Researcher: The target is a phage gp6-like head-tail connector protein from Bacillales: MLNKVKERLNSLKVPISDEEDTLLNFSIDKVTNHIKTQTNQQEMPTELNEIAIDMVVGEFLYLKKSMGQLNIETIDFSPIAKQVQDGDTNVIYAIGAEDTPEAQFNAMVEYLQHKDYDFTKFRRLTW

The starting minibinder, 63 residues long, is: SEKKKIKKLIKIAYQLLKAFFKNGGSKDADEYAPYFDKLKESNTPEELKHLLFILSDEIDKNQ

Structure prediction before any mutation:
């Protein structure tokens, strides 16, 4: 998962050094633990890998920005804008090239977080 | 490198705590003292990761 997250961050033109590995691994642990809780499973279902990668990227970027360690003016939002075109029109509106970097960043993070995703079809019932 | 891992976790926890304090608006500094005390008392990767979860969750609530 770490390599896939780094590939996604590179496509956004977000610089990554070895210093970021600790925060990245923490973000992976937080997201995977959340998904295990939502699905009541000991291992995250592999069908959720792409959703999980999105959520990790969103958490990492939001925390980095909150710490004052992210220059949002250098982010390339085009990969996310293309990914969204097949889905949510509200997110597409905010990620457009004429929006401010702040508005683009907030919309990108909201999309990546998948706050409204329904995990119940993967939920294992406990007996 | 267990000691190196702990130092990196402490650095991130401190940075998240500062971010939480700045984003918390007009909250009194006394409300943040328990988090700083917890950071000083945390000596294992498990304790530090637990603090990171707490702090990141507080930061996410302000989104």
């Amino acid at each position: 998962m770490l390599n896939k997250v780094k590939e996604r961050l590179n496509s956004l033109k977000v610089p990554i050094s070895d210093e970021e590995d600790t925060l990245l691994n923490f973000s992976i642990d937080k997201v995977t633990n959340h998904i295990k809780t939502q699905t009541n499973q000991q291992e995250m279902p592999t069908e959720l890998n792409e959703i999980a990668i999105d959520m990790v990227v969103g958490e990492f970027l939001y925390l980095k920005k909150s710490m004052g360690q992210l220059n949002i003016e250098t982010i390339d939002f085009s990969p996310i804008a293309k990914q969204v075109q097949d889905g949510d029109t509200n997110v597409i509106y905010a990620i457009g090239a004429e929006d401010t970097p702040e508005a683009q960043f907030n919309a990108m993070v909201e999309y990546l977080q998948h706050k409204d995703y329904d995990f119940t079809k993967f939920r294992r019932l406990t007996w | 490198s267990e000691k190196k891992k702990i130092k990196k976790l402490i650095k991130i926890a401190y940075q998240l705590l500062k971010a939480f304090f700045k984003n918390g608006g007009s909250k009194d500094a006394d409300e943040y003292a328990p988090y700083f005390d917890k950071l000083k008392e945390s000596n294992t990767p498990e304790e530090l990761k637990h603090l990171l979860f707490i702090l990141s969750d507080e930061i996410d609530k302000n989104q």

Where do they meet?

Modeller: Binder helices 1 and 3 cover a mostly helical site, where target F26, Y62, L63 and M67 offer hydrophobic surface beside charged K30 and E59. All structures and binding effects here are computed estimates that only experiments could confirm.

Researcher: With the starting design as the reference, is binding preserved in the Q63E mutant?

Modeller: No, predicted binding falls sharply. Binder Q63, at the C-terminus, rests on target Y62 and hydrogen-bonds to target Q113. Glutamate adds charge and cannot donate a hydrogen bond, which may matter, but the mutant has no reliable pose to inspect.

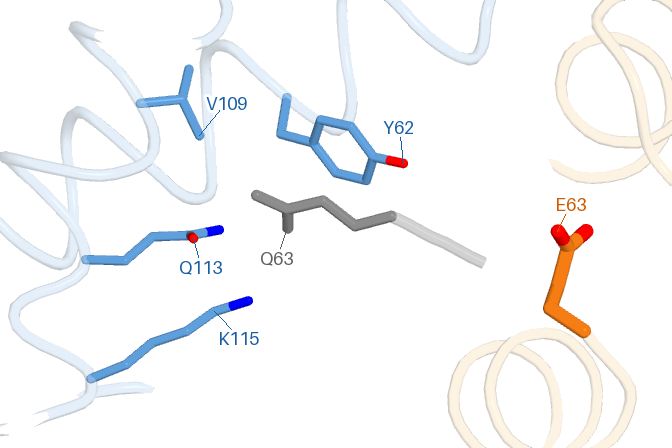
Q63E overlaid on the reference pose, with the old side chain gray, the new one orange, and target Y62, V109, Q113 and K115 blue. These views use one predicted model apiece and draw its polar contacts as dashes; a bond that most other predictions lack is treated as absent in the text.

Researcher: Is A19P worth synthesizing for tighter binding?

Modeller: No, it is predicted to bind far worse. Binder A19 nestles against target S66 and M67. Proline probably distorts helix 1 there, and the docking becomes uncertain.

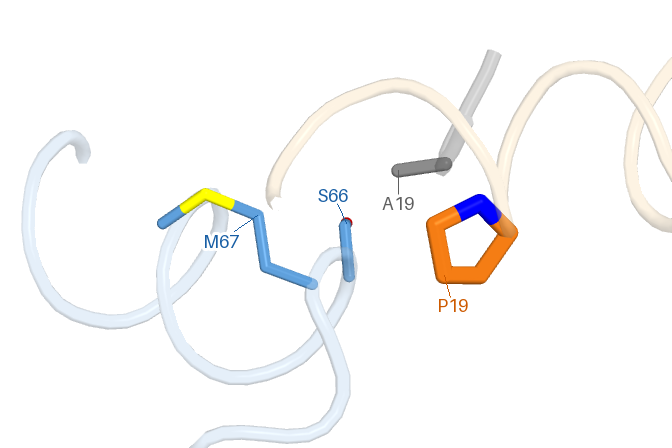
A19P overlaid on the reference pose, beside target S66 and M67.

Researcher: Would you call L9F a stronger or weaker binder?

Modeller: Much weaker in the prediction, with no dependable placement. Binder L9, in helix 1, only grazes target T22, so contacts hardly explain it. The ring might upset the binder's own packing.

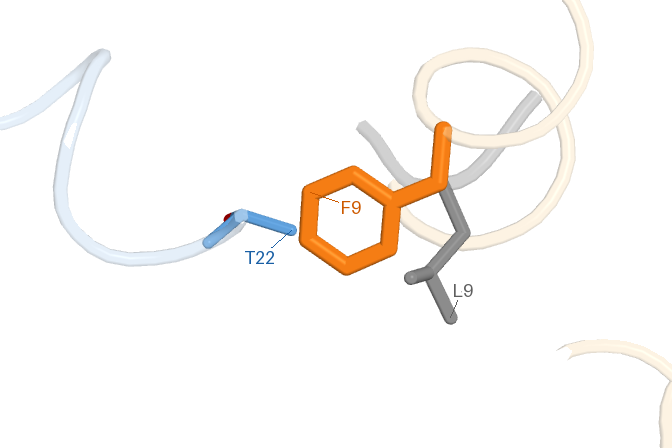
L9F overlaid on the reference pose, near target T22.

Researcher: Is F21E harmful or helpful to the complex?

Modeller: Helpful, as modelled, so it becomes the reference. Neither residue at this helix 1 position steadily touches the target, and binder F53 actually loses contact with target D29. The contacts leave the gain unexplained.

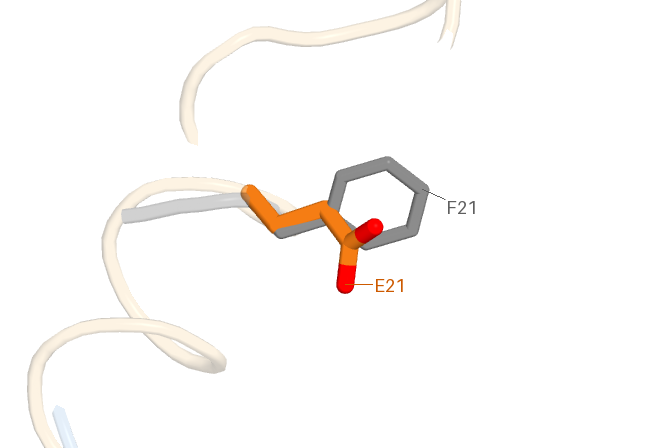
F21E, with no target residue close enough to draw.

Researcher: Is L9E/I12Y/F53R stronger or weaker than the reference?

Modeller: Far weaker by prediction, and no clear pose emerges. In the reference, binder L9 and I12 lie against target T22, with I12 also reaching target L23, while binder F53 covers target F26 and K30. Charged or bulkier replacements plausibly spoil that packing, though none can be singled out.

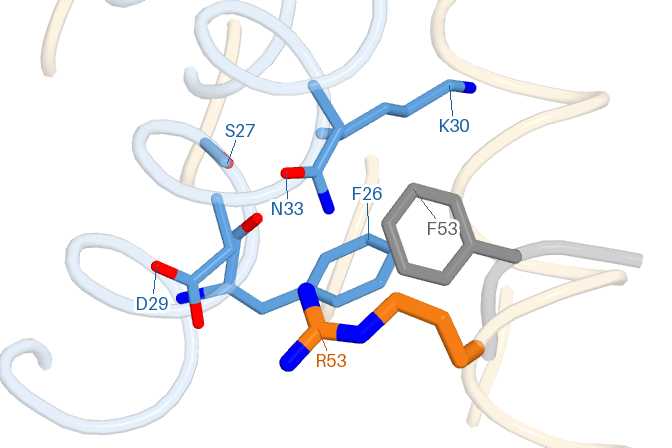
F53R overlaid on the reference pose, near target F26, D29 and K30.

Researcher: Does S56M/D57W/Q63F make it bind better?

Modeller: No, computed binding is far worse, and the docking is unreliable. Binder S56 and D57, in helix 3, hold target K30 by a hydrogen bond and a salt bridge. Bulky hydrophobic residues replace both, along with the binder glutamine that bonds to target Q113, so lost polar pairing and crowding are both plausible.

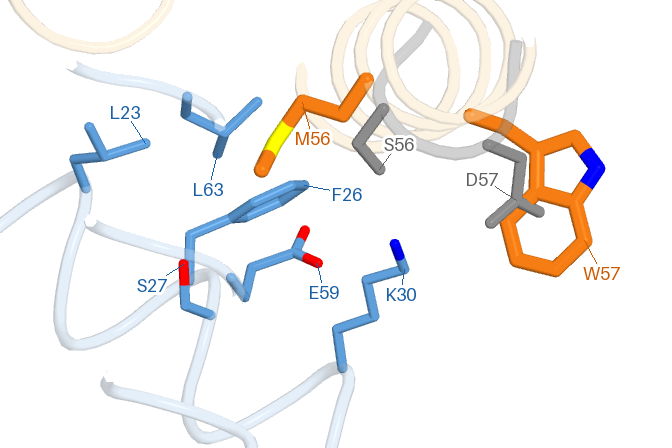
S56M and D57W near target F26, K30 and L63.

Researcher: Does binding survive K8P/S56E/N62S?

Modeller: It is predicted to be greatly reduced. Binder E56 gains a salt bridge to target K30, but approaches target E59, a like charge, and leaves target F26. Binder P8 touches target T22 yet may strain helix 1, and binder S62 gives up a faint contact with target Y62. Despite some new contacts elsewhere, binder A19 and F53 both lose packing.

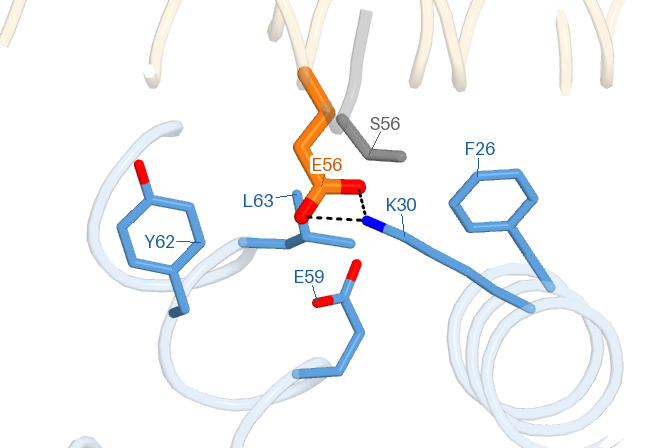
S56E among target F26, K30, E59 and L63.

Researcher: Would I12V/D57N/D60E be worth making?

Modeller: Yes, it is expected to bind better and becomes the reference, retaining F21E. Binder V12 keeps target T22 but releases target L23, and binder N57 hydrogen-bonds to target K30 in place of a salt bridge. The longer binder E60 still pairs with that lysine and now packs against target Y62. That reach, or less negative charge near target E59, may help, but the edits share the credit.

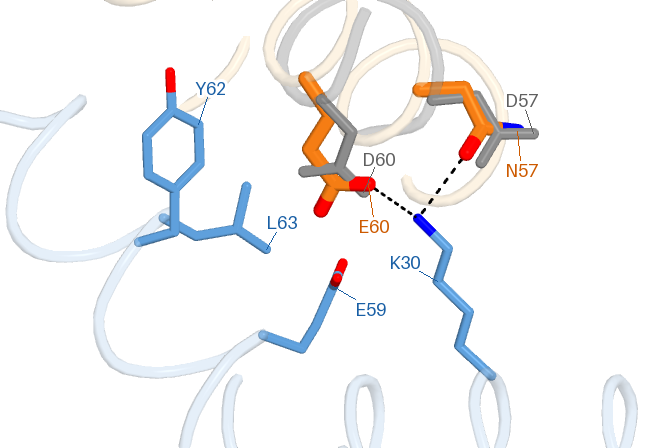
D60E and D57N near target K30, E59 and Y62.

Researcher: Would N62H give a stronger or weaker binder?

Modeller: Neither; predicted binding is comparable, so the reference stays. Both side chains, at the end of helix 3, merely brush target Y62. The salt bridge from binder K11 to target E19 disappears without evident cost.

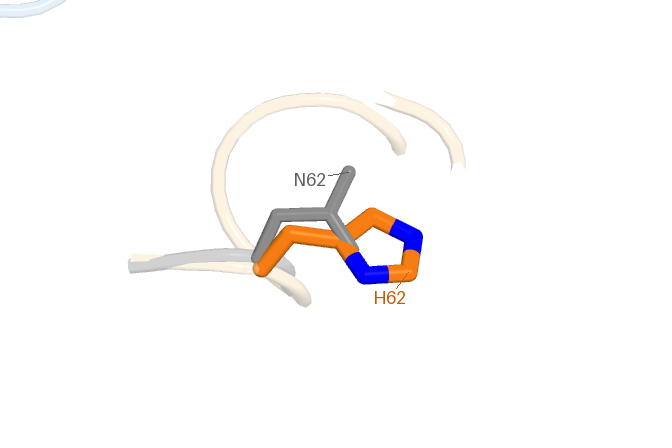
N62H, with no target residue near enough to show.

Researcher: Does L16N/I59Y/E60R harm or help the complex?

Modeller: It does severe harm in the model, leaving no trustworthy pose. Binder L16 and I59 normally flank target L63, also touching target M67 and Y62 respectively. Asparagine is polar, tyrosine is bulky, and arginine puts positive charge where the binder pairs with target K30. Any could contribute.

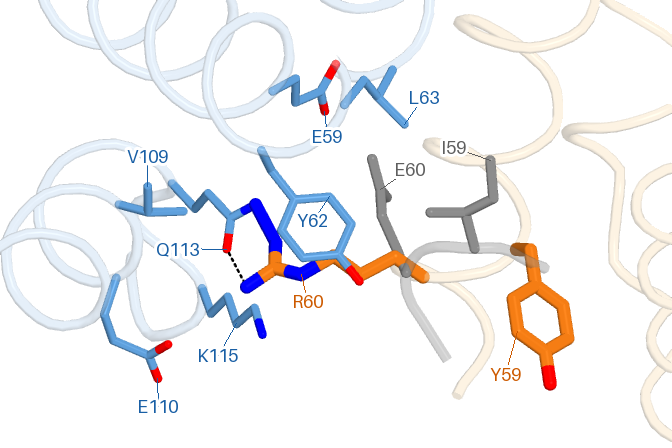
E60R and I59Y near target E59, Y62 and L63.

Researcher: Is Q15S/L52M/F53L stronger or weaker than the reference?

Modeller: About on par, by prediction, so it is not adopted. Binder S15 still touches target M67, and binder M52 and L53 still cover target F26, suggesting some freedom in side-chain shape. Only binder K8's packing on target T22 goes.

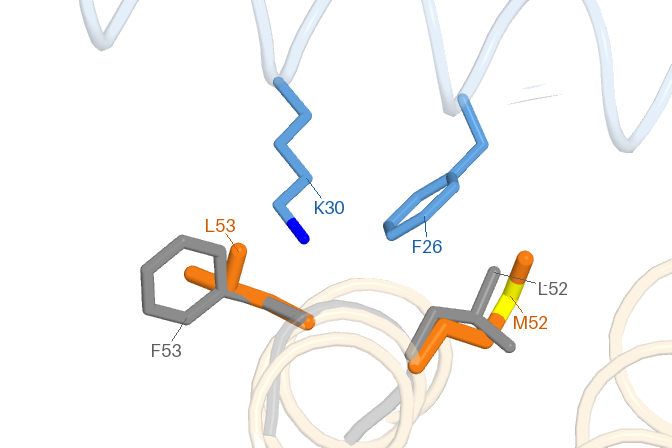
F53L and L52M beside target F26 and K30.

Researcher: Does V12I/N23R/F53L improve binding?

Modeller: No, modelled binding is worse. Binder I12 regains target L23, and binder L53 keeps its partners. Binder N23's hydrogen bond to the backbone of target S66 gives way to one from arginine to target Y62. Binder K11, A19 and I59 each lose a contact, so the helices may sit less snugly.

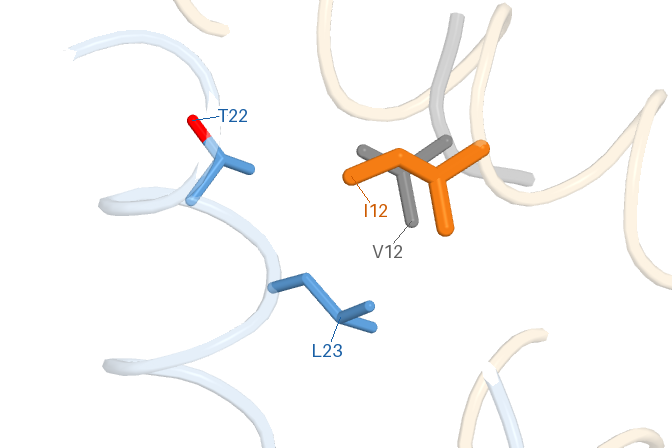
V12I beside target T22 and L23.

Researcher: Is binding preserved with K8P/Q15R/Q63L?

Modeller: No, the predicted drop is large. Binder P8 still meets target T22, binder R15 adds target Q69, and binder L63 adds target V109. However, the hydrogen bond to target Q113 goes, and binder F53 comes off target F26. That missing bond or the proline in helix 1 could outweigh the extra packing.

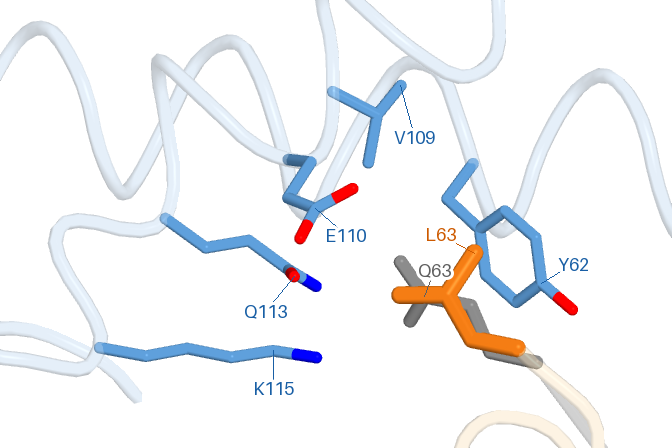
Q63L near target Y62, V109 and Q113.

Researcher: Is L16R/S56W/I59T worth synthesizing?

Modeller: No, expect far weaker binding; the model cannot settle on a pose. All three binder positions pack against target L63 in the reference. Introducing a charge, a large ring and a smaller polar group probably disrupts that hydrophobic centre.

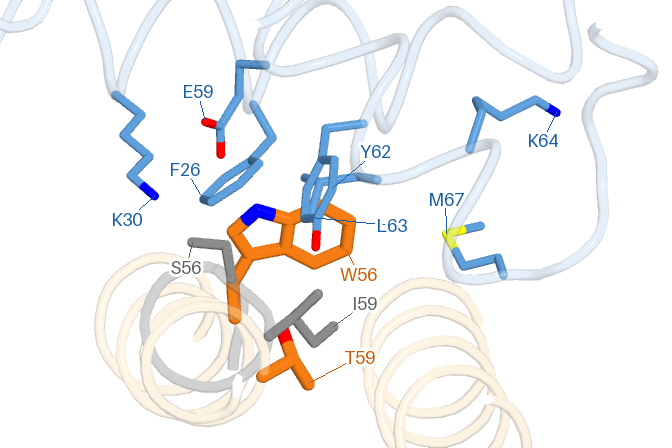
S56W and I59T overlaid on the reference pose, near target F26, K30, Y62 and L63.

Researcher: Would you call F53L alone stronger or weaker?

Modeller: Neither; computed binding is about the same, and the reference keeps phenylalanine. Leucine also packs against target F26 and K30, so an aromatic ring seems unnecessary. This suggests the loss with V12I/N23R/F53L involves the other edits.

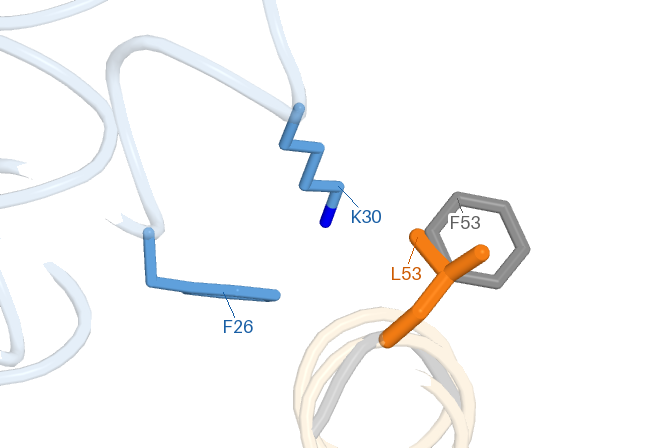
F53L beside target F26 and K30.

Researcher: Is L9Q/F53W/N57W harmful or helpful?

Modeller: Very harmful, according to the prediction. Binder W53 retains target F26 and K30, but binder W57 loses the hydrogen bond to that lysine, and binder Q9 scarcely reaches target T22. A new salt bridge from binder K49 to target D29 apparently cannot compensate.

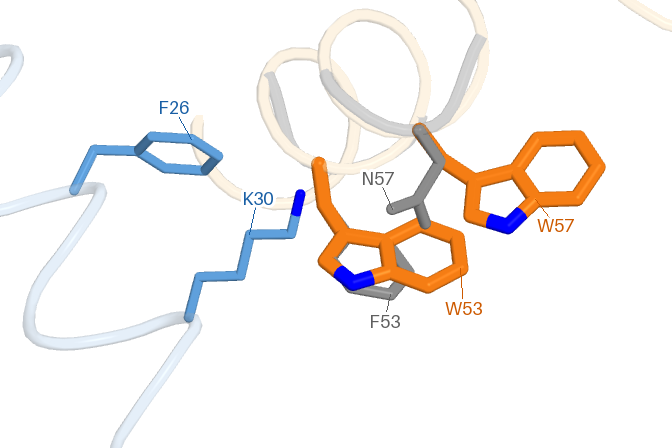
F53W and N57W near target F26 and K30.

Researcher: How does L48V compare with the reference?

Modeller: It is predicted to be weaker. Neither side chain has a steady target contact, yet binder K11 loses target E19 and binder I59 loses target L63. Valine favors helices less than leucine does and may shift helix 3.

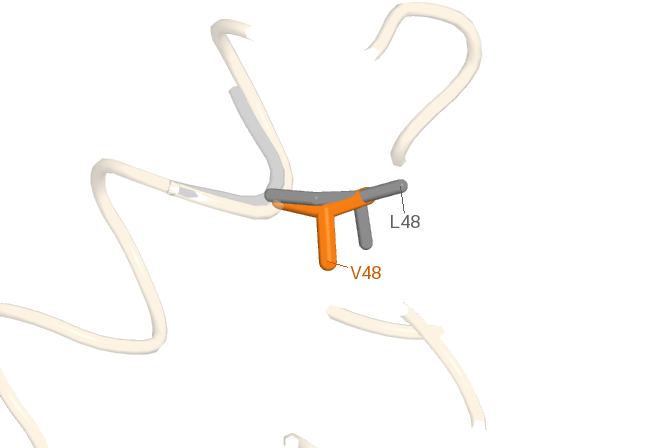
L48V, with no target residue within drawing range.

Researcher: Which design comes out best overall?

Modeller: The one carrying I12V/F21E/D57N/D60E, which has a confidently modelled interface and better predicted binding than the start. Its sequence is: SEKKKIKKLIKVAYQLLKAFEKNGGSKDADEYAPYFDKLKESNTPEELKHLLFILSNEIEKNQ

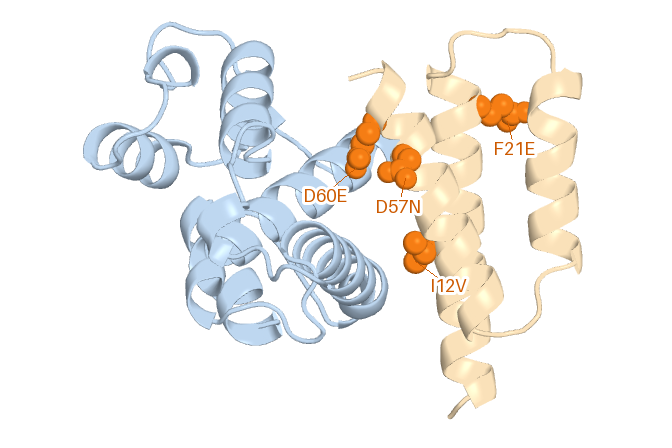
The final complex, target pale blue and binder pale orange, with side chains that differ from the start as orange spheres.

Researcher: What does this target want from a binder?

Modeller: The predictions favor a compact hydrophobic centre: binder L16 and I59 around target L63, A19 against target S66 and M67, and medium-sized hydrophobic residues at binder 52 and 53 over target F26. Binder L9 and V12 cover target T22.

Around that, they favor polar partners: a small S56, a neutral N57 and an acidic E60 for target K30, N23 for the backbone of target S66, and Q63 for target Q113. Binder 15, 52, 53 and 62 tolerate the modest swaps seen here, while positions away from the target still count, with E21 and L48 preferred.

They argue against proline in helix 1, replacing binder L9 or Q63, bulky residues at binder 56 and 57, and charge in the hydrophobic centre, though much of that evidence comes from combined edits.